A binder for this TetR family transcriptional regulator from Cytophagales must cover a site where nonpolar helical side chains lie among charged groups and exposed loop backbone, and so must compensate for any polar group it takes out of water. All structures and outcomes described here are computed predictions, and none is an experimental measurement.

Target: MEVVERKQRTREQTRTGILQTAKDIARREGWQAVSIRKIADAIEYSAPVVYDYFDSKDRLLDEVRNEGFRHLRQEYERLVKLYRDPEKLLYEISLVQWQFAVQQPELYQVMYNLNGANCQVSLDESDEMKTVNEIVSRIIFSFIPKSAESIRRLYFEWWATSHGLITLGLLLRGQQPIDTSEQIYRETLRRFIRNLR

Starting minibinder, 88 residues: NKLFKKVLKLVRKIGKMPPEKRDKPLEKLVKMMLKLMKQSTPEEEEEYLRIIFKKAWQLFDADDFGYVANEFLKGLGLEPLFSYKRRR

Co-folded model of the target and the binder:
Amino acid sequence: MEVVERKQRTREQTRTGILQTAKDIARREGWQAVSIRKIADAIEYSAPVVYDYFDSKDRLLDEVRNEGFRHLRQEYERLVKLYRDPEKLLYEISLVQWQFAVQQPELYQVMYNLNGANCQVSLDESDEMKTVNEIVSRIIFSFIPKSAESIRRLYFEWWATSHGLITLGLLLRGQQPIDTSEQIYRETLRRFIRNLR
Amino acid sequence: NKLFKKVLKLVRKIGKMPPEKRDKPLEKLVKMMLKLMKQSTPEEEEEYLRIIFKKAWQLFDADDFGYVANEFLKGLGLEPLFSYKRRR
């Protein structure tokens, strides 16, 4: 009997629909406007049905956060296979992070607790987040093989540079052309990576 | 430096092995790298390590790279940096 497999597919489809609805609301109105009740209304379900999938907004945000880091992990792993030069690879990873943030700002906001997208549930760094962080650290170590303390410092510098420019680019969207912010990002990260040697 | 060339040769050899056969050669690689550092000036150490780890990055999977990096750091009395999965 295939009933269990069909129920699992239907449940996963509903779960995905809830998450997508949450992201759609967040994209239009910001994460502060997202609630279980508002999601339920939008997909024409009762609130108890949605609570069966996510027992709080924080649980929903945690899943969105994991989705964002899963996406970055997949992109970083793809780039690792394409670029053998670690300096070029780190630059390409920086570009993917920019592109992701511009294309899916609602995910980026949850990943880094921006603009009312604060997740209170996460107790430990997720496996996806750990993997993303370690990929970048391995790349840096591969051409700057130094102590763990030095690598953690360089990772923080890279991350602060990238994240800082991304958050400013998102903040200034609508008041400064996004192409201008992207050009600044590209030039800054290129110089940063060149000067790591 | 003959030891440096032997280290690079071993890195290339490990990269061509099936992963399940790499454990003992990886241990040997770390020992040779530590011996190389003892024979090298600080300037030579920096250059050798850049070349060795860049080559290892290109040829090893993430677990083997993490193993070599961690064991090398530990051999210098430094904290390990990476997670990796051990083979059985």

Each variant is made from the best design so far, called the template, and compared with it. Mutations are always in the binder.

The first mutation, S83Y, replaces a loop serine that hydrogen-bonds to target E134 and, through its backbone, to E134 and R138. The prediction reads as no real difference in affinity, and the template stands. Tyrosine keeps the backbone bonds and trades the side-chain bond for packing on E134, perhaps an even exchange.

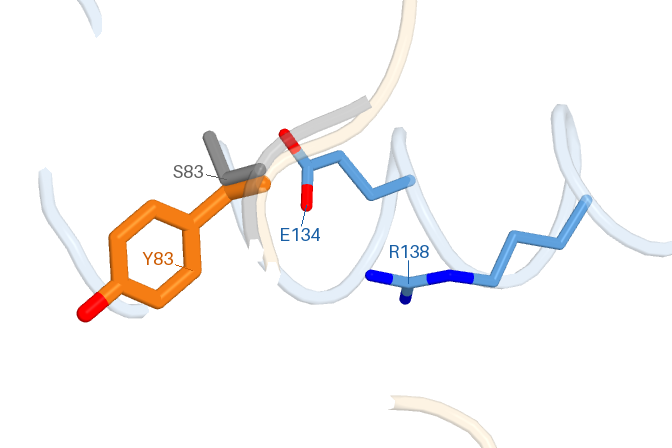
S83Y with target E134 and R138, showing the old side chain in gray, the new in orange and target residues in blue. Dashes in these pictures mark polar contacts in a single prediction; some don't hold up in repeat predictions, and the text doesn't count them.

L49N changes a helix 3 leucine resting on target P145. Against the template, it is predicted to give a better binder and is carried forward. Asparagine rests on the same proline, so the contacts do not explain the gain.

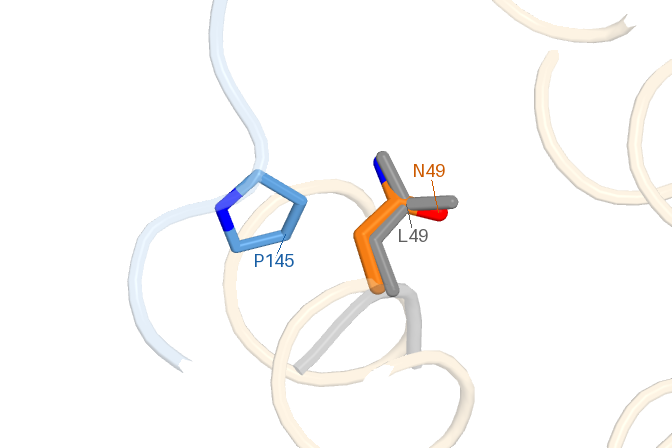
L49N beside target P145.

L73I and E79Y alter a helix 4 leucine touching target F141 and a loop glutamate that touches A148 and forms a salt bridge with R152. The computed binding verdict is strongly unfavorable, and both are dropped. The variant has no reliable placement on the target. Lost charge pairing or a β-branched residue in the helix could be responsible.

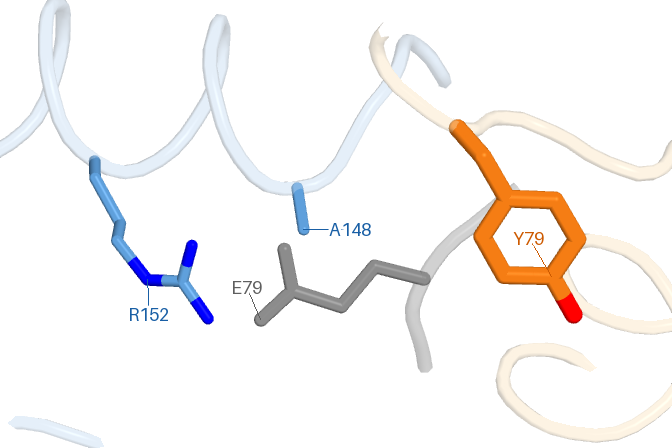
E79Y, laid onto the earlier design's pose, with target A148 and R152.

R50L replaces a helix 3 arginine that, in this template, only grazes target S142, F143 and P145. The model estimates greatly diminished binding, so arginine stays. No dependable pose emerges, a result that such faint contacts cannot explain.

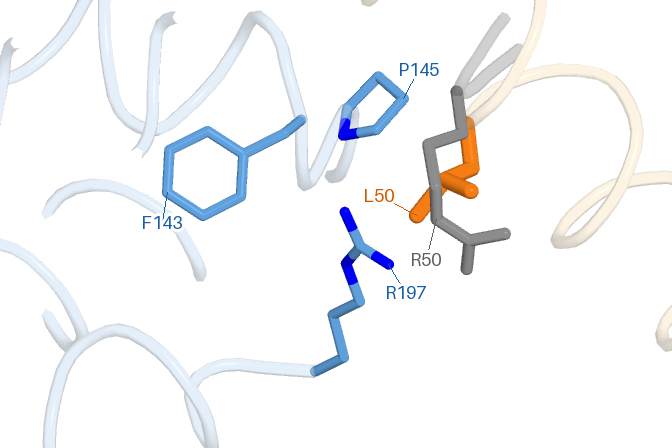
R50L with target F143, P145 and R197.

A62E changes a helix 4 alanine lying against target R138, while E79Q changes the partner of target A148 and R152. The prediction suggests a loss in affinity, and neither is kept. Binder E62 gains a salt bridge to R138, but Q79 loses the one to R152 and scarcely reaches A148. The new ion pair may not repay the old.

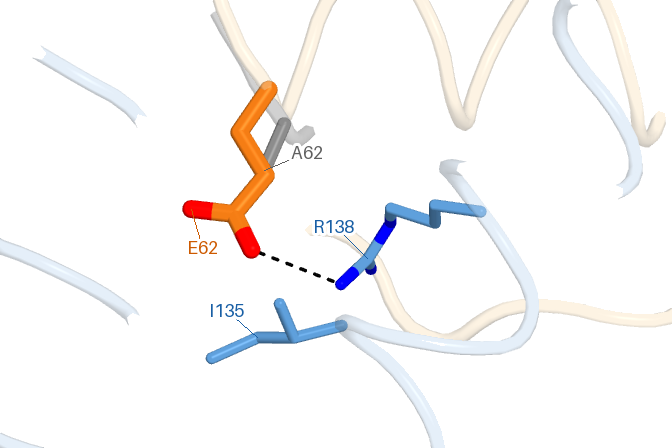
A62E with target I135 and R138.

E46D and W57Y both fall in helix 3, where the glutamate pairs with target K146 and the tryptophan covers V80, P86, L89, R138, I139 and S142. The pair is predicted to improve binding and enters the template. Aspartate keeps the salt bridge, tyrosine keeps every partner except V80, and binder S83 loses its backbone bond to R138. A smaller ring may suit this largely nonpolar patch, but neither mutation can be credited alone.

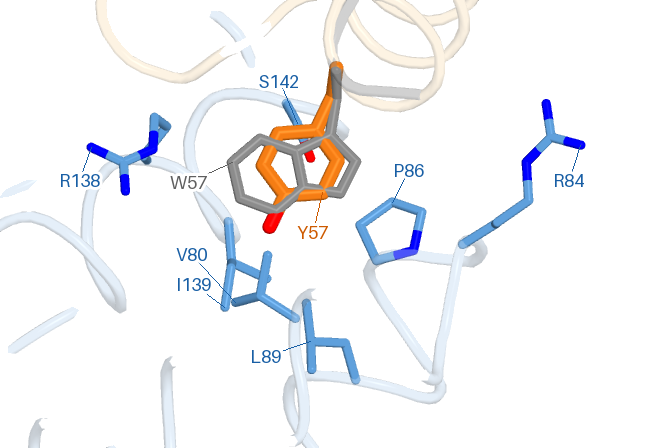
W57Y among target V80, R84, P86, L89, R138, I139 and S142.

E79H alone replaces the glutamate contacting target A148 and R152. The modelled binding verdict is unfavorable, and glutamate is retained. Histidine only brushes A148 and forms no salt bridge, although binder Q58 gains a hydrogen bond to the target R84 backbone. A negative charge near R152 appears useful.

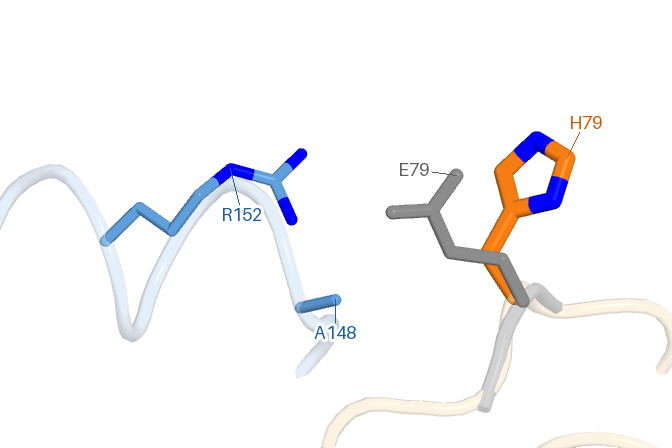
E79H with target A148 and R152.

K54F replaces a helix 3 lysine that pairs with target D85, leans on P86 and shares a backbone hydrogen bond with S142. Estimated binding falls sharply, and lysine stays. Phenylalanine keeps the backbone bond and lies against R84, D85 and P86, but the salt bridge disappears, and binder Q58 and A62 lose their packing on target R84 and R138, respectively. A nonpolar ring probably suits this charged loop poorly.

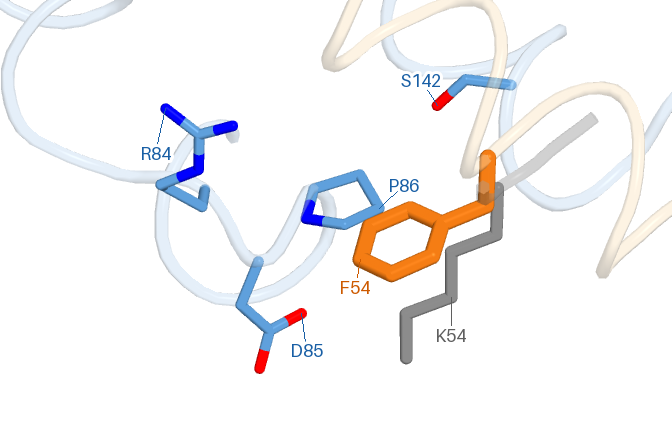
K54F with target R84, D85, P86 and S142.

L81E changes a loop leucine seated against target A148 and I151. The prediction points to a large loss in affinity, and the mutation is discarded. The binder cannot be placed with confidence, plausibly because a carboxylate is costly to bury against nonpolar side chains.

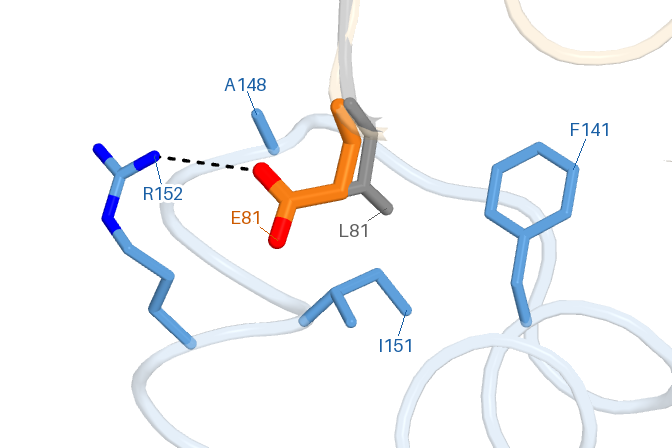
L81E with target F141, A148, I151 and R152.

N49F and Q58W alter helix 3 residues touching target P145 and R84, respectively. The variant is predicted to bind more poorly than the template and is set aside. Phenylalanine hardly meets P145, while tryptophan spreads over target K81, Y83 and R84. Binder K54 gains contact with target F143, but the salt bridges to target D85 and R152 vanish, as does binder Y57's contact with R138. The added bulk may shift the binder.

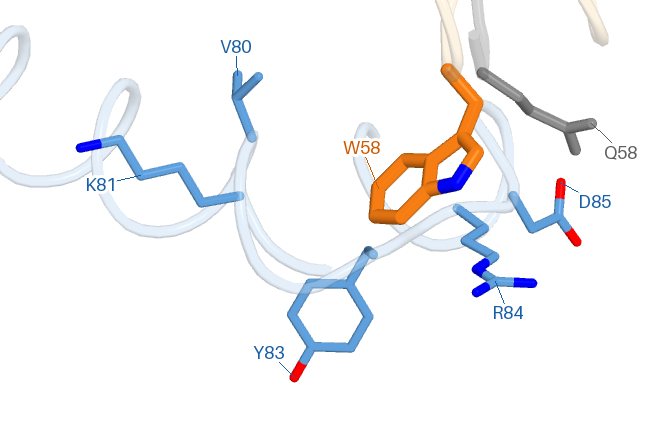
Q58W with target V80, K81, Y83, R84 and D85.

E79L and L81F change the loop residues that together contact target A148, I151 and R152. The computed verdict on binding is strongly unfavorable, and neither is adopted. No reliable pose is found. Losing the acid probably contributes, as with E79H, while the effect of the ring remains unresolved.

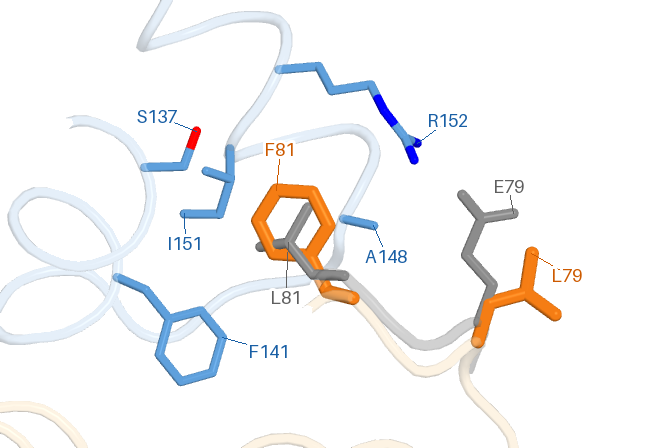
L81F and E79L with target S137, F141, A148, I151 and R152.

Y57Q replaces the ring on target P86, L89, R138, I139 and S142, and F65Q the helix 4 ring on R138, F141 and S142. The model estimates much weaker binding, so both rings stay. The complex has no well-defined arrangement, likely because flexible amides cannot replace broad aromatic surfaces, though the two effects are not separated.

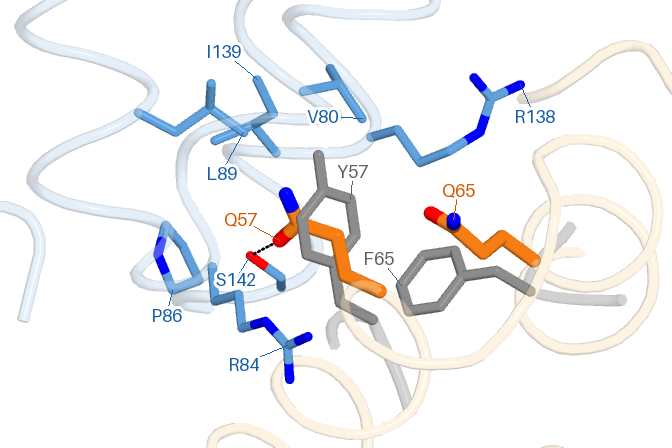
Y57Q and F65Q with target V80, R84, P86, L89, R138, I139 and S142.

Y57F removes the hydroxyl from the ring facing target P86, L89, R138, I139 and S142. The prediction reads as a gain in affinity, and this variant becomes the template. Phenylalanine keeps the same partners, so the contacts offer no explanation, but a ring without a polar group may be cheaper to bury here.

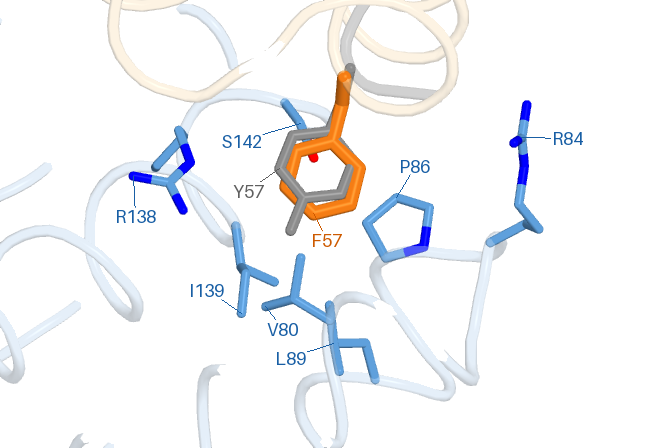
Y57F among target V80, R84, P86, L89, R138, I139 and S142.

A62Y and L81M change the alanine on target R138 and the leucine on A148 and I151. Binding is predicted to be about unchanged, and the template stands. Tyrosine adds hydrogen bonds to R138, methionine also reaches F141, and nearby binder loop residues gain contacts. Binder F57 and F65 both lose touch with R138, however, which may cancel these additions.

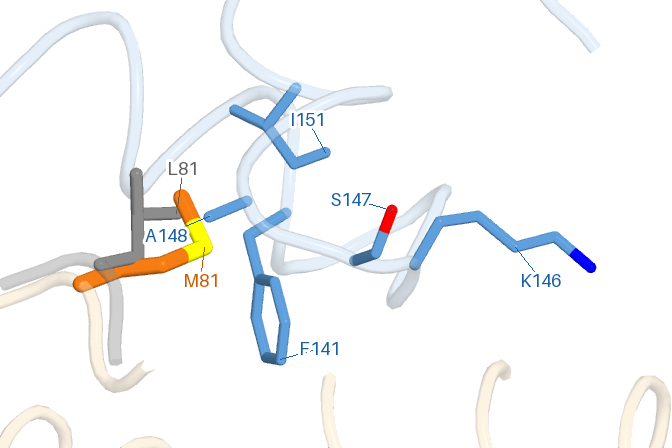
L81M with target F141, K146, S147, A148 and I151.

F57Y restores the hydroxyl to the ring on target P86, L89, R138, I139 and S142, while F60G changes a loop residue with no persistent target contact. The predicted binding verdict is unfavorable, and both phenylalanines remain. Tyrosine loses P86, glycine makes no steady contact, and binder Q58 stops packing against target R84. This agrees with the Y57F result, although glycine may also loosen the loop.

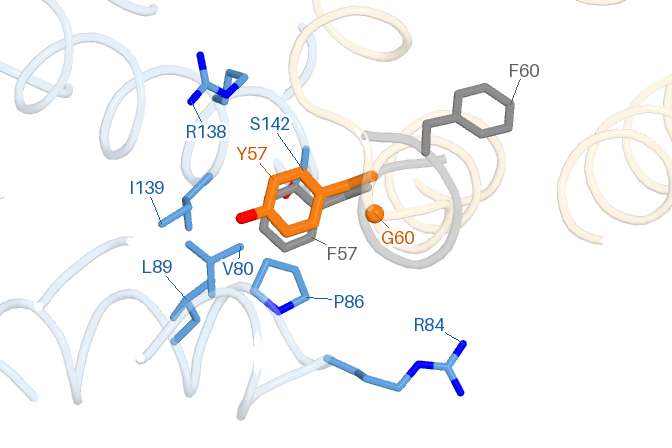
F57Y and F60G with target V80, R84, P86, L89, R138, I139 and S142.

L78Q replaces a loop leucine lying against target S147. The model estimates essentially no change in binding, and leucine is kept. Glutamine makes the same contact and binder R50 settles on target P145, suggesting that position 78 need not be hydrophobic.

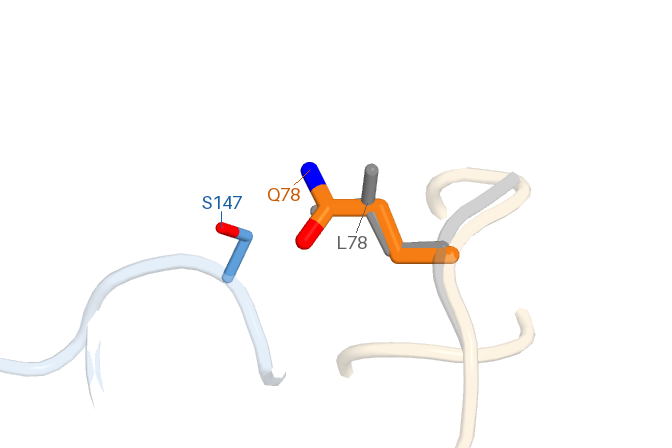
L78Q beside target S147.

Q58E changes a glutamine that packs against and hydrogen-bonds with target R84, and F65W enlarges the ring on R138, F141 and S142. The prediction indicates a large loss in affinity, and both are rejected. Glutamate still touches R84 but loses the hydrogen bonds, while tryptophan retains the old ring's partners. Binder F57 loses target R138, although binder E79 and F82 gain contacts. Either the missing amide donor or crowding by the larger ring could be the cause.

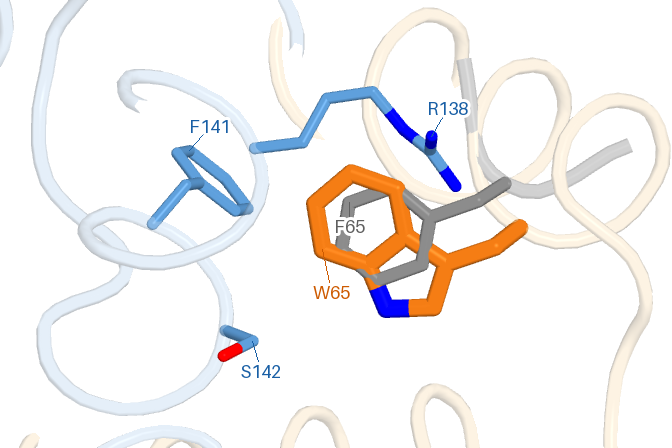
F65W with target R138, F141 and S142.

The best design overall carries E46D, L49N and W57F. It has a confidently modelled interface and is predicted to bind far better than the starting minibinder.

Final sequence: NKLFKKVLKLVRKIGKMPPEKRDKPLEKLVKMMLKLMKQSTPEEEDEYNRIIFKKAFQLFDADDFGYVANEFLKGLGLEPLFSYKRRR

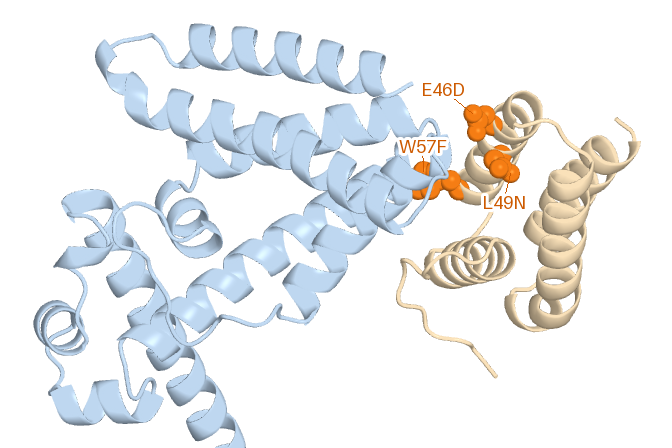
The final complex, with the target in pale blue, the binder in pale orange and side chains that differ from the start as orange spheres.

For this target, the predictions favor a nonpolar core bordered by polar contacts. Binder F53, F65, A69, L73 and F82 surround target F141, and L81 covers target A148 and I151. Position 57, against target P86, L89 and I139, favors phenylalanine over tyrosine. At the border, the favored design offers an acid at 46 for target K146, asparagine at 49 for P145, lysine at 54 for D85 and glutamine at 58 for the R84 backbone. Binder R50 and E79 are also favored, although neither makes a steady contact in the final model, whereas positions 78 and 83 tolerate the substitutions tried.

The predictions disfavor leucine at 50, phenylalanine at 54, loss of the acid at 79 and an acid at 81. On the weaker evidence of paired mutations, they also disfavor amides in place of the rings at 57 and 65, and tryptophan at 58 or 65. Extra contacts bring no predicted gain in the variants where existing salt bridges or aromatic packing are given up for them.